Designing a minibinder for a Halostagnicola response regulator

A tryptophan sits on a helix at one edge of this binding site, beside leucines and a phenylalanine, with charged loops beyond. The target is a response regulator receiver domain-containing protein from Halostagnicola, and the binder has 81 residues. Every structure and binding effect described here is computed, not measured.

Target sequence: MRQGTADDSNGDVLVVDDDPRLADLFAAWLEPNWTVQTAYDGEQALETVDDSTEVVLLDRRMSGLSGDEVLSLLRASGYDCYVIIVSAIDPSTERLEADWDDYLVKPISKATLLEKIERVTAQRACRTTDREGNPVDSPVN

Starting binder: SKRKRRELKRMLRRLKKARKELGEYDEEIETQIKDLRKILNDEEAFEELSDDELEYLKIMVSVNEEYAKKKLKERKAKKNQ

In silico complex, binder last:
């Protein structure tokens, strides 16, 4: 039997970009390995995210709700997803951006994107592989 | 290939035009110009550019051109107030 019910895990990764061409491109890069949903604006992103969402790839410059605003609302809603901000400039130089978990600087390399998503999902899989008992995550906690 | 290189050069010209018409600093446009120049000036980077990444770059150029046009429209509307 698959993990969980067939549909309660709507997607491992949510791609948010207000240009559908970019959102769909990134989704196509990821879909061989992950279940991917797309959102084309901040409101759609907030409607789509749920407890099964592990990673949000969030474009910073969007019409309507910006990536920063979407991130703030995600945190206020209590979702425990890993948020990767996509930005033209390294956001750590802005000093005020505390809520994102990681970032990607444009232009995005396919290899770098896949590597970051693989790292995050592997970490989460390690912490949630307790079907045969509470395995290997005890030493840290 | 020669076609890929010509296409990158055309994309660079489009971005420089958008930058000039916008007339103000935009971090995404400047970063994309820098990146296209790096690819055009580095043979290894050029040879390693995949079709997937080329498609991404093409879309980004269009996105930045559309953004520049939108900003110009907004400035003209604000000026007419």
């Amino acid at each position: 039997m698959r993990q969980g019910t067939a549909d309660d895990s709507n997607g491992d990764v949510l791609v948010v970009d207000d240009d559908p061409r970019l959102a769909d491109l990134f989704a196509a890069w990821l879909e061989p390995n992950w279940t991917v949903q797309t959102a084309y604006d901040g409101e759609q992103a907030l409607e789509t995210v749920d407890d099964s969402t592990e990673v949000v790839l969030l474009d910073r410059r969007m019409s309507g709700l910006s990536g920063d605003e979407v991130l703030s609302l995600l945190r206020a809603s209590g979702y425990d997803c890993y948020v990767i901000i996509v930005s033209a400039i390294d956001p750590s130089t802005e000093r005020l951006e505390a809520d994102w978990d990681d970032y990607l600087v444009k232009p995005i390399s396919k290899a770098t994107l896949l590597e970051k998503i693989e790292r995050v999902t592997a970490q989460r899989a390690c912490r949630t592989t307790d079907r045969e008992g509470n395995p290997v995550d005890s030493p840290v906690n | 290939s020669k076609r890929k290189r010509r296409e990158l050069k055309r994309m660079l010209r489009r971005l420089k035009k958008a930058r000039k018409e916008l007339g103000e600093y935009d971090e995404e446009i400047e970063t994309q110009i820098k990146d296209l120049r790096k690819i055009l000036n580095d043979e290894e980077a050029f040879e390693e550019l995949s079709d997937d990444e080329l498609e991404y770059l093409k879309i980004m150029v269009s996105v930045n051109e559309e953004y520049a046009k939108k900003k110009l429209k907004e400035r003209k509307a604000k000026k007419n107030q």

The binder meets the target mainly through its second and fourth helices. Each design mutates the reference, the best binder so far, which at first is the starting sequence. Mutated residues belong to the binder, and their contact partners belong to the target.

Problem 1. Thr31, in helix 2, grazes the target's Ala88 and Lys106. Does the Thr31 to Ala variant bind less well than the reference?

Solution. No, it is predicted to bind better, and it becomes the reference. Ala31 rests against Ala88, perhaps because a smaller side chain lets the helix settle closer.

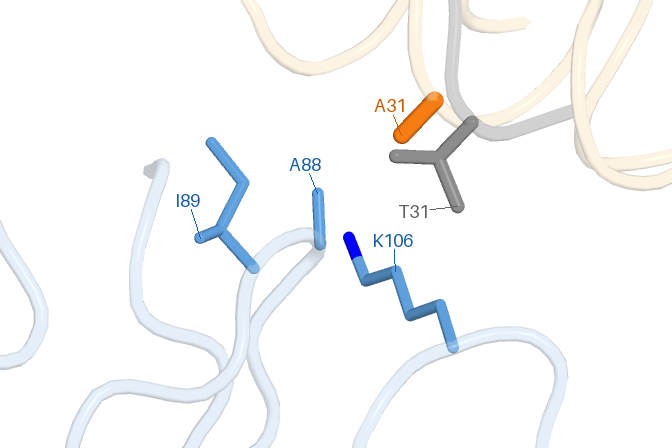
Thr31 to Ala near Ala88, Ile89 and Lys106, with the old side chain gray, the new one orange and target residues blue. Dashes in these pictures mark polar contacts in a single prediction; the discussion ignores those that don't recur across predictions.

Problem 2. Glu28, also in helix 2, lies against Arg61 and Ala88 and forms a salt bridge with Lys106. How does Glu28 to Tyr look for binding?

Solution. Poor; predicted binding deteriorates. The ring adds contact with Ile89, but Lys106 loses its acidic partner, a likely cost. The binder's Asp26 also loses its bridge to Arg61, and Ala31 leaves Ala88.

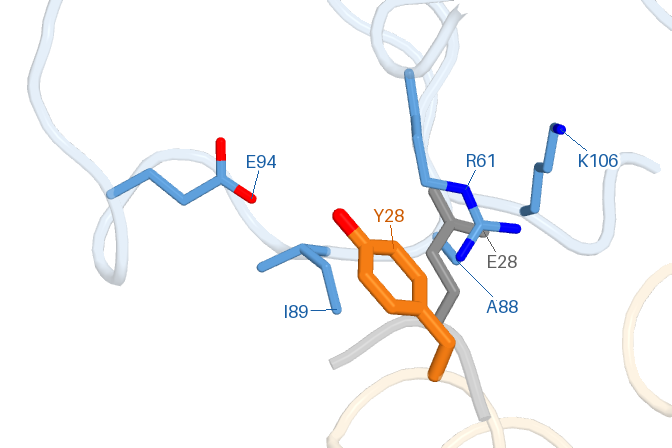
Glu28 to Tyr, with Arg61, Ala88, Ile89 and Lys106.

Problem 3. Does Glu28 to Pro, replacing the same partner of Lys106, make a weaker binder?

Solution. Yes, a far weaker one in the prediction. Pro28 touches only Ala88, and Ala31 loses its contact there. Proline cannot pair with lysine and may also distort the helix.

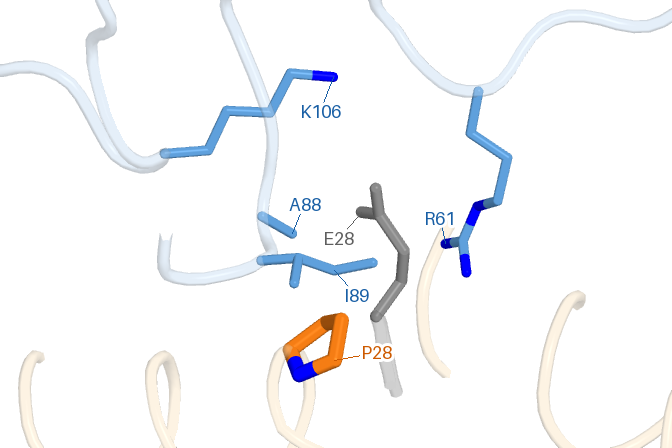
Glu28 to Pro, with Arg61, Ala88 and Lys106.

Problem 4. Tyr56, in helix 4, nestles among Leu22, Leu25, Phe26, Trp29, Pro107 and Ile108, and hydrogen-bonds to the Ile108 backbone. Lys70 brushes the target's Ser63. If we introduce Tyr56 to Phe and Lys70 to Ile, should we expect improvement?

Solution. No, expect a steep decline, with no reliable placement of the binder. Phenylalanine lacks the hydroxyl that may anchor the ring, though Ile70 could share the blame.

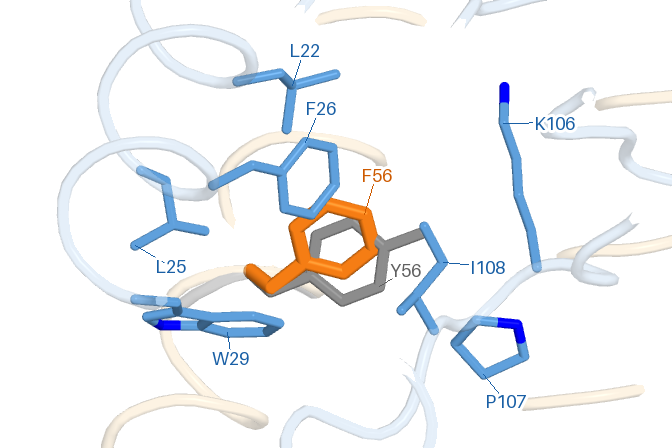
Tyr56 to Phe, overlaid on the earlier pose, with Leu22, Phe26, Trp29 and Ile108.

Problem 5. Glu28 pairs with Lys106, and Ala31 rests on Ala88. Are Glu28 to Gln and Ala31 to Glu worth making together?

Solution. Probably not; binding is predicted to fall sharply, and the binding mode becomes uncertain. Moving the acid along the helix may both break the salt bridge and crowd Ala88.

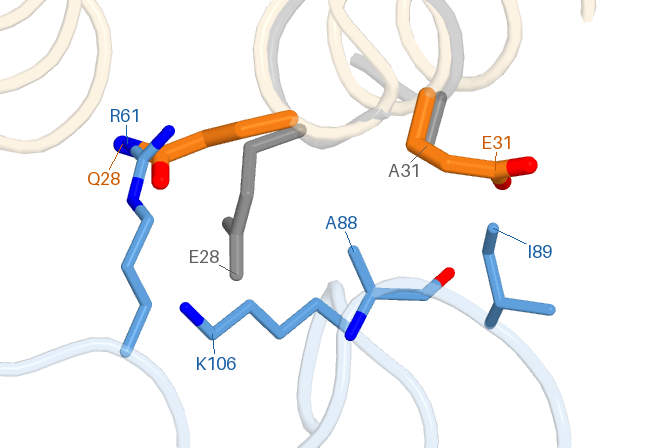
Glu28 to Gln and Ala31 to Glu, overlaid on the earlier pose, with Arg61, Ala88 and Lys106.

Problem 6. Glu66, in helix 4, forms a salt bridge with Arg21 but lies near the like-charged Asp19. Classify Glu66 to His as affinity-enhancing, affinity-reducing or neutral.

Solution. Strongly affinity-reducing, by prediction. His66 holds no lasting contact, and the binder's Asp52 no longer lies snugly against Lys110. Pairing with Arg21 seems to outweigh any repulsion from Asp19.

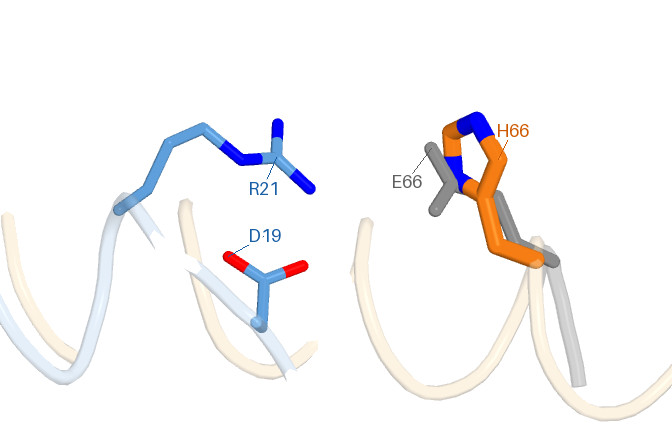
Glu66 to His, with Asp19 and Arg21.

Problem 7. Glu55, in helix 4, just skims Leu25. Does the Glu55 to Gln variant bind less well than the reference?

Solution. No, it is predicted to bind about as well, and the reference stays. Gln55 makes the same light contact, which probably has no need of a negative charge.

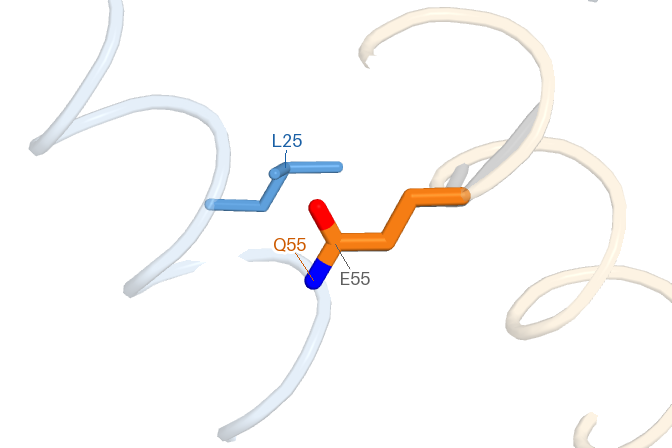
Glu55 to Gln, beside Leu25.

Problem 8. Glu28 and Glu66 pair with Lys106 and Arg21, respectively. How does Glu28 to Lys with Glu66 to Pro look for binding?

Solution. Very poor; predicted binding deteriorates greatly, and no dependable complex emerges. Neither residue can keep its salt bridge. Lysine may repel its basic neighbours and proline may disturb helix 4, but their effects cannot be separated.

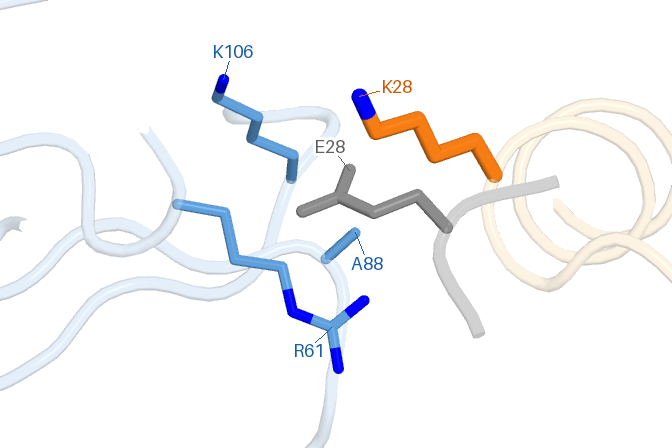
Glu28 to Lys, with Arg61, Ala88 and Lys106.

Problem 9. Glu53, early in helix 4, lightly touches Ile108, Ser109 and Lys110. Does Glu53 to Phe make a weaker binder?

Solution. No, predicted binding is essentially unchanged, so the reference stays. Phe53 lies against Pro107, Ile108 and Ser109, while the binder's Asp52 loses close contact with Trp29 and Lys110. Gain and loss may cancel.

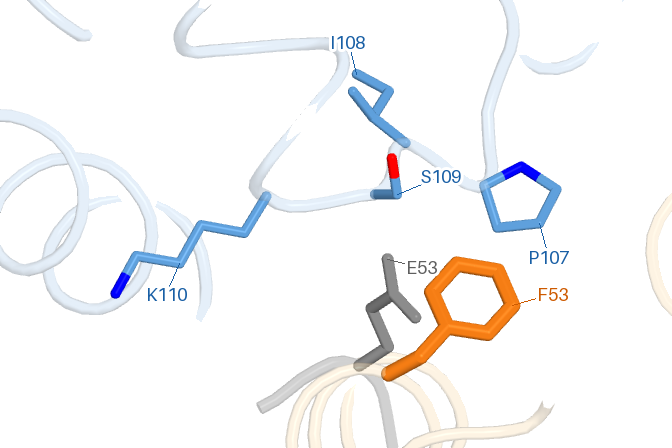
Glu53 to Phe, with Pro107, Ile108, Ser109 and Lys110.

Problem 10. Glu28 bridges to Lys106, and both it and Tyr67, in helix 4, lean on Arg61. Should we expect improvement from Glu28 to Ala with Tyr67 to Met?

Solution. No, expect a large decline. Ala28 scarcely reaches Arg61 and Ala88, and Met67 finds no consistent partner. Losing the salt bridge and loosening the hold on Arg61 may both contribute.

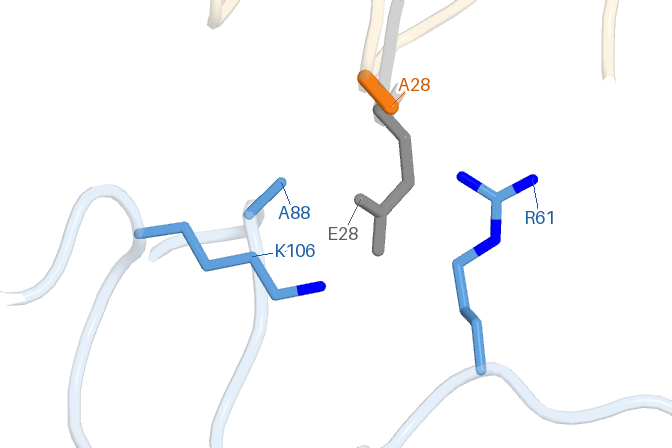
Glu28 to Ala, with Arg61, Ala88 and Lys106.

Problem 11. In helix 4, Ile59 lies against Arg21 and Leu22, and Met60 against Lys106. Are Ile59 to Glu and Met60 to Leu worth making?

Solution. Probably not; binding is predicted to fall. Both keep their contacts, and Glu59 gains a salt bridge with Arg21, but its charge sits near Asp19 and the hydrophobic Leu22, which may cost more. The binder's Asp52 also loosens against Lys110. Leu60's share is unknown.

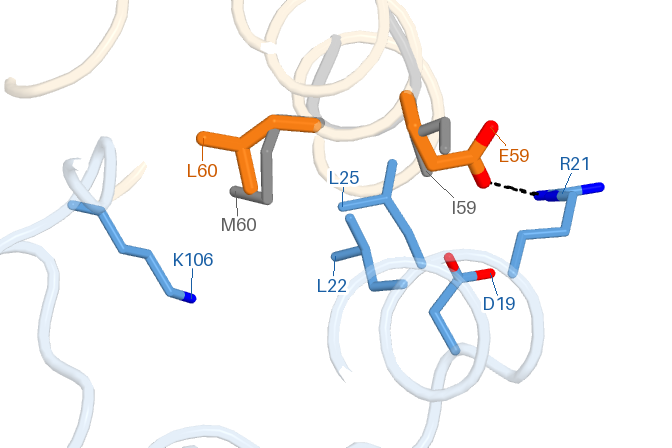
Ile59 to Glu and Met60 to Leu, with Asp19, Arg21, Leu22 and Lys106.

Problem 12. Return to Glu66, paired with Arg21 and close to Asp19. Is Glu66 to Lys affinity-enhancing, affinity-reducing or neutral?

Solution. It is computed to be strongly affinity-reducing. Lys66 could in principle pair with Asp19, yet it settles on no target residue. As with histidine, the lost bridge to Arg21 is the likely cause.

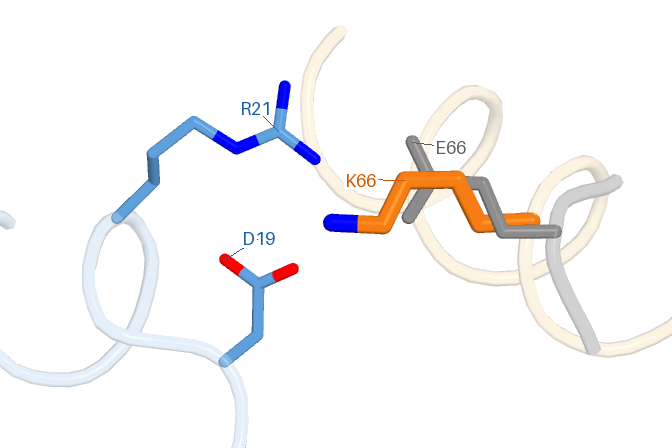
Glu66 to Lys, with Asp19 and Arg21.

Problem 13. Glu53 has only glancing contact with Ile108, Ser109 and Lys110. Does the Glu53 to Asp variant bind less well than the reference?

Solution. No, it is predicted to bind better and becomes the reference. Asp53 sits against Ser109 and hydrogen-bonds to the Lys110 backbone. The shorter side chain apparently puts the same charge where a backbone amide can receive it.

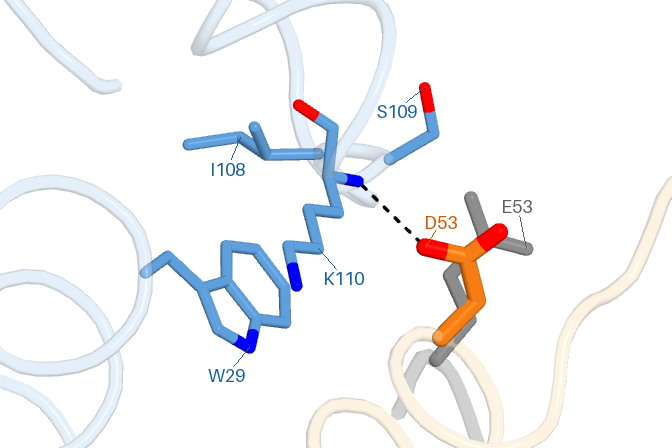
Glu53 to Asp, with Ile108, Ser109 and Lys110.

Problem 14. In this reference, Glu28 touches Ala88 and bridges to Arg61 and Lys106, while Met60 touches Leu22 and Lys106. How does Glu28 to Tyr with Met60 to Glu look for binding?

Solution. Promising: predicted binding improves, and both mutations carry forward. Tyr28 lies against Arg61 and Ile89, while Glu60 keeps methionine's contacts and adds a salt bridge to Lys106. This comes despite the binder's Asp26 losing Arg61 and its Leu57 losing Pro107.

Tyr28 alone is unfavorable in Problem 2, so Glu60 plausibly takes over the pairing with Lys106, freeing position 28 for a ring. That remains an inference, since Glu60 is never tried alone and Asp53 is now present too.

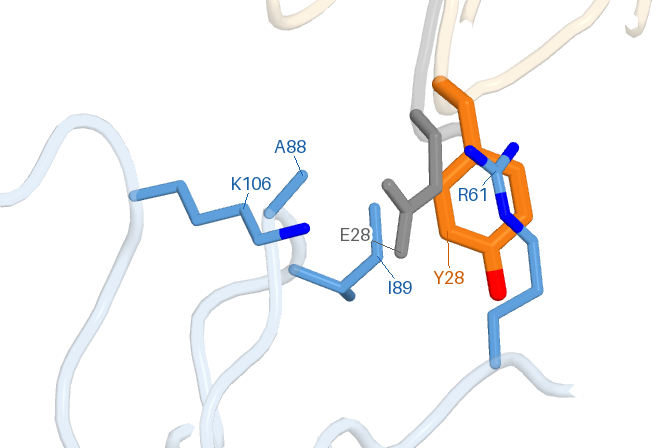
Glu28 to Tyr, with Arg61, Ala88, Ile89 and Lys106.

Problem 15. Glu55 rests on Leu25, and Asn64, also in helix 4, hydrogen-bonds to Arg61. Does Glu55 to Lys with Asn64 to Tyr make a weaker binder?

Solution. Yes, predicted binding is much weaker, although the binder's Leu57 regains Pro107. Lys55 still meets Leu25, but Tyr64 merely brushes Arg61 and Ala88. The missing hydrogen bond is a likely cause, though the charge reversal may also matter.

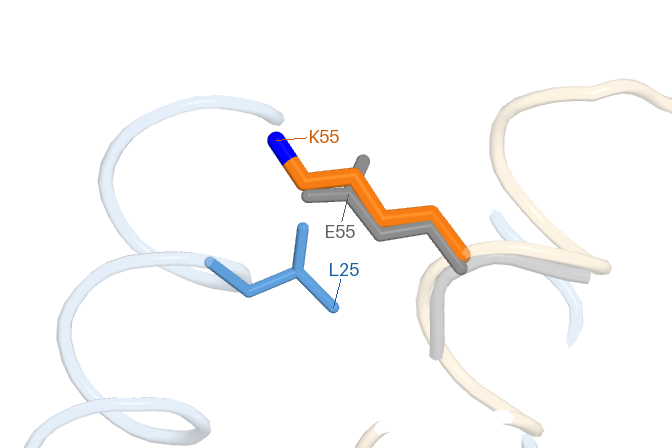
Glu55 to Lys, beside Leu25.

Problem 16. Leu49, in a loop, has no regular contact with the target, while Val63, in helix 4, touches Asp19 and Leu22. If we introduce Leu49 to Val and Val63 to Tyr, should we expect improvement?

Solution. Yes, improvement is expected, and this becomes the reference. Tyr63 reaches across Asp18, Asp19 and Arg61 and hydrogen-bonds to Asp18, while Val49 stays out of contact. Elsewhere on the binder, Tyr56 loses Leu25, Glu60 loses Leu22, and Glu66 is no longer near Asp19. A ring with a polar tip seems suited to these charged loops, but Tyr63 is not tested separately.

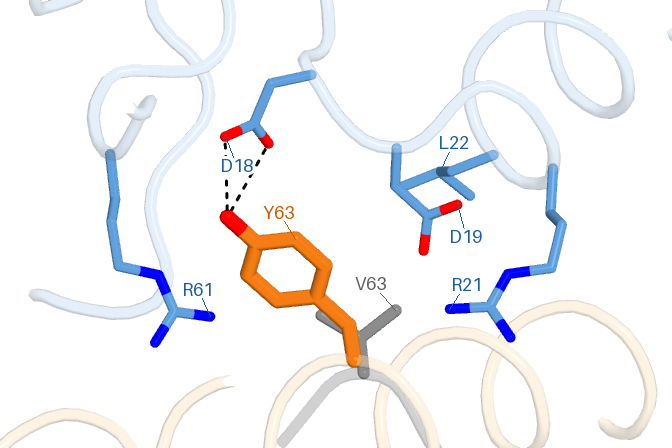
Val63 to Tyr, with Asp18, Asp19, Leu22 and Arg61.

Problem 17. Gln32, in helix 2, has no persistent target partner, and Asn64 hydrogen-bonds to Arg61. Are Gln32 to Leu and Asn64 to His worth making?

Solution. Probably not; binding is predicted to fall. Leu32 remains out of contact, and His64 only grazes Arg61. The binder's Asp26 regains its bridge to Arg61, but Tyr63 loses contact with that arginine. Both designs that replace Asn64 lose its hydrogen bond, suggesting it matters, though each has a second mutation.

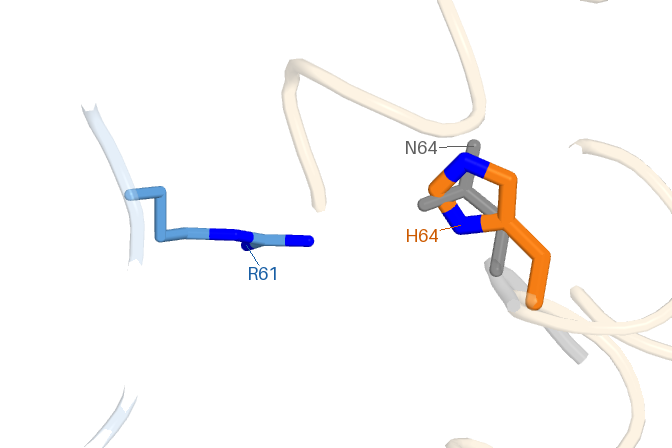
Asn64 to His, beside Arg61.

The best design is that of Problem 16, predicted to bind far better than the start, with a confidently modelled interface. It carries Glu28 to Tyr, Thr31 to Ala, Leu49 to Val, Glu53 to Asp, Met60 to Glu and Val63 to Tyr.

Final binder: SKRKRRELKRMLRRLKKARKELGEYDEYIEAQIKDLRKILNDEEAFEEVSDDDLEYLKIEVSYNEEYAKKKLKERKAKKNQ

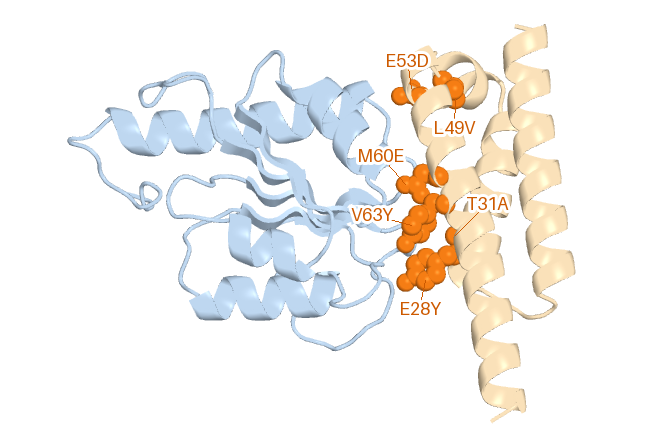
The final complex, with the target pale blue, the binder pale orange and side chains that differ from the start as orange spheres.

The predictions favor a hydrophobic center on helix 4, with Tyr56 in the pocket beside the target's Trp29, bonded to the Ile108 backbone, and Ile59 against its leucines. Around this they favor acids facing the target's basic residues: Asp52 for Lys110, Glu66 for Arg21 and Glu60 for Lys106. Short Asp53 suits the Lys110 backbone, while the target's Arg61 is met by the binder's Asn64, Tyr28 and Tyr63, the last also bonding to Asp18. Position 31 favors a small side chain, and position 55 tolerates losing its charge.

The predictions argue against replacing Glu66, putting proline at 28, or removing the acid at 28 unless another partners Lys106. Less certainly, because these mutations come in pairs, they discourage losing the Tyr56 hydroxyl, placing an acid at 59 or putting a ring at 64.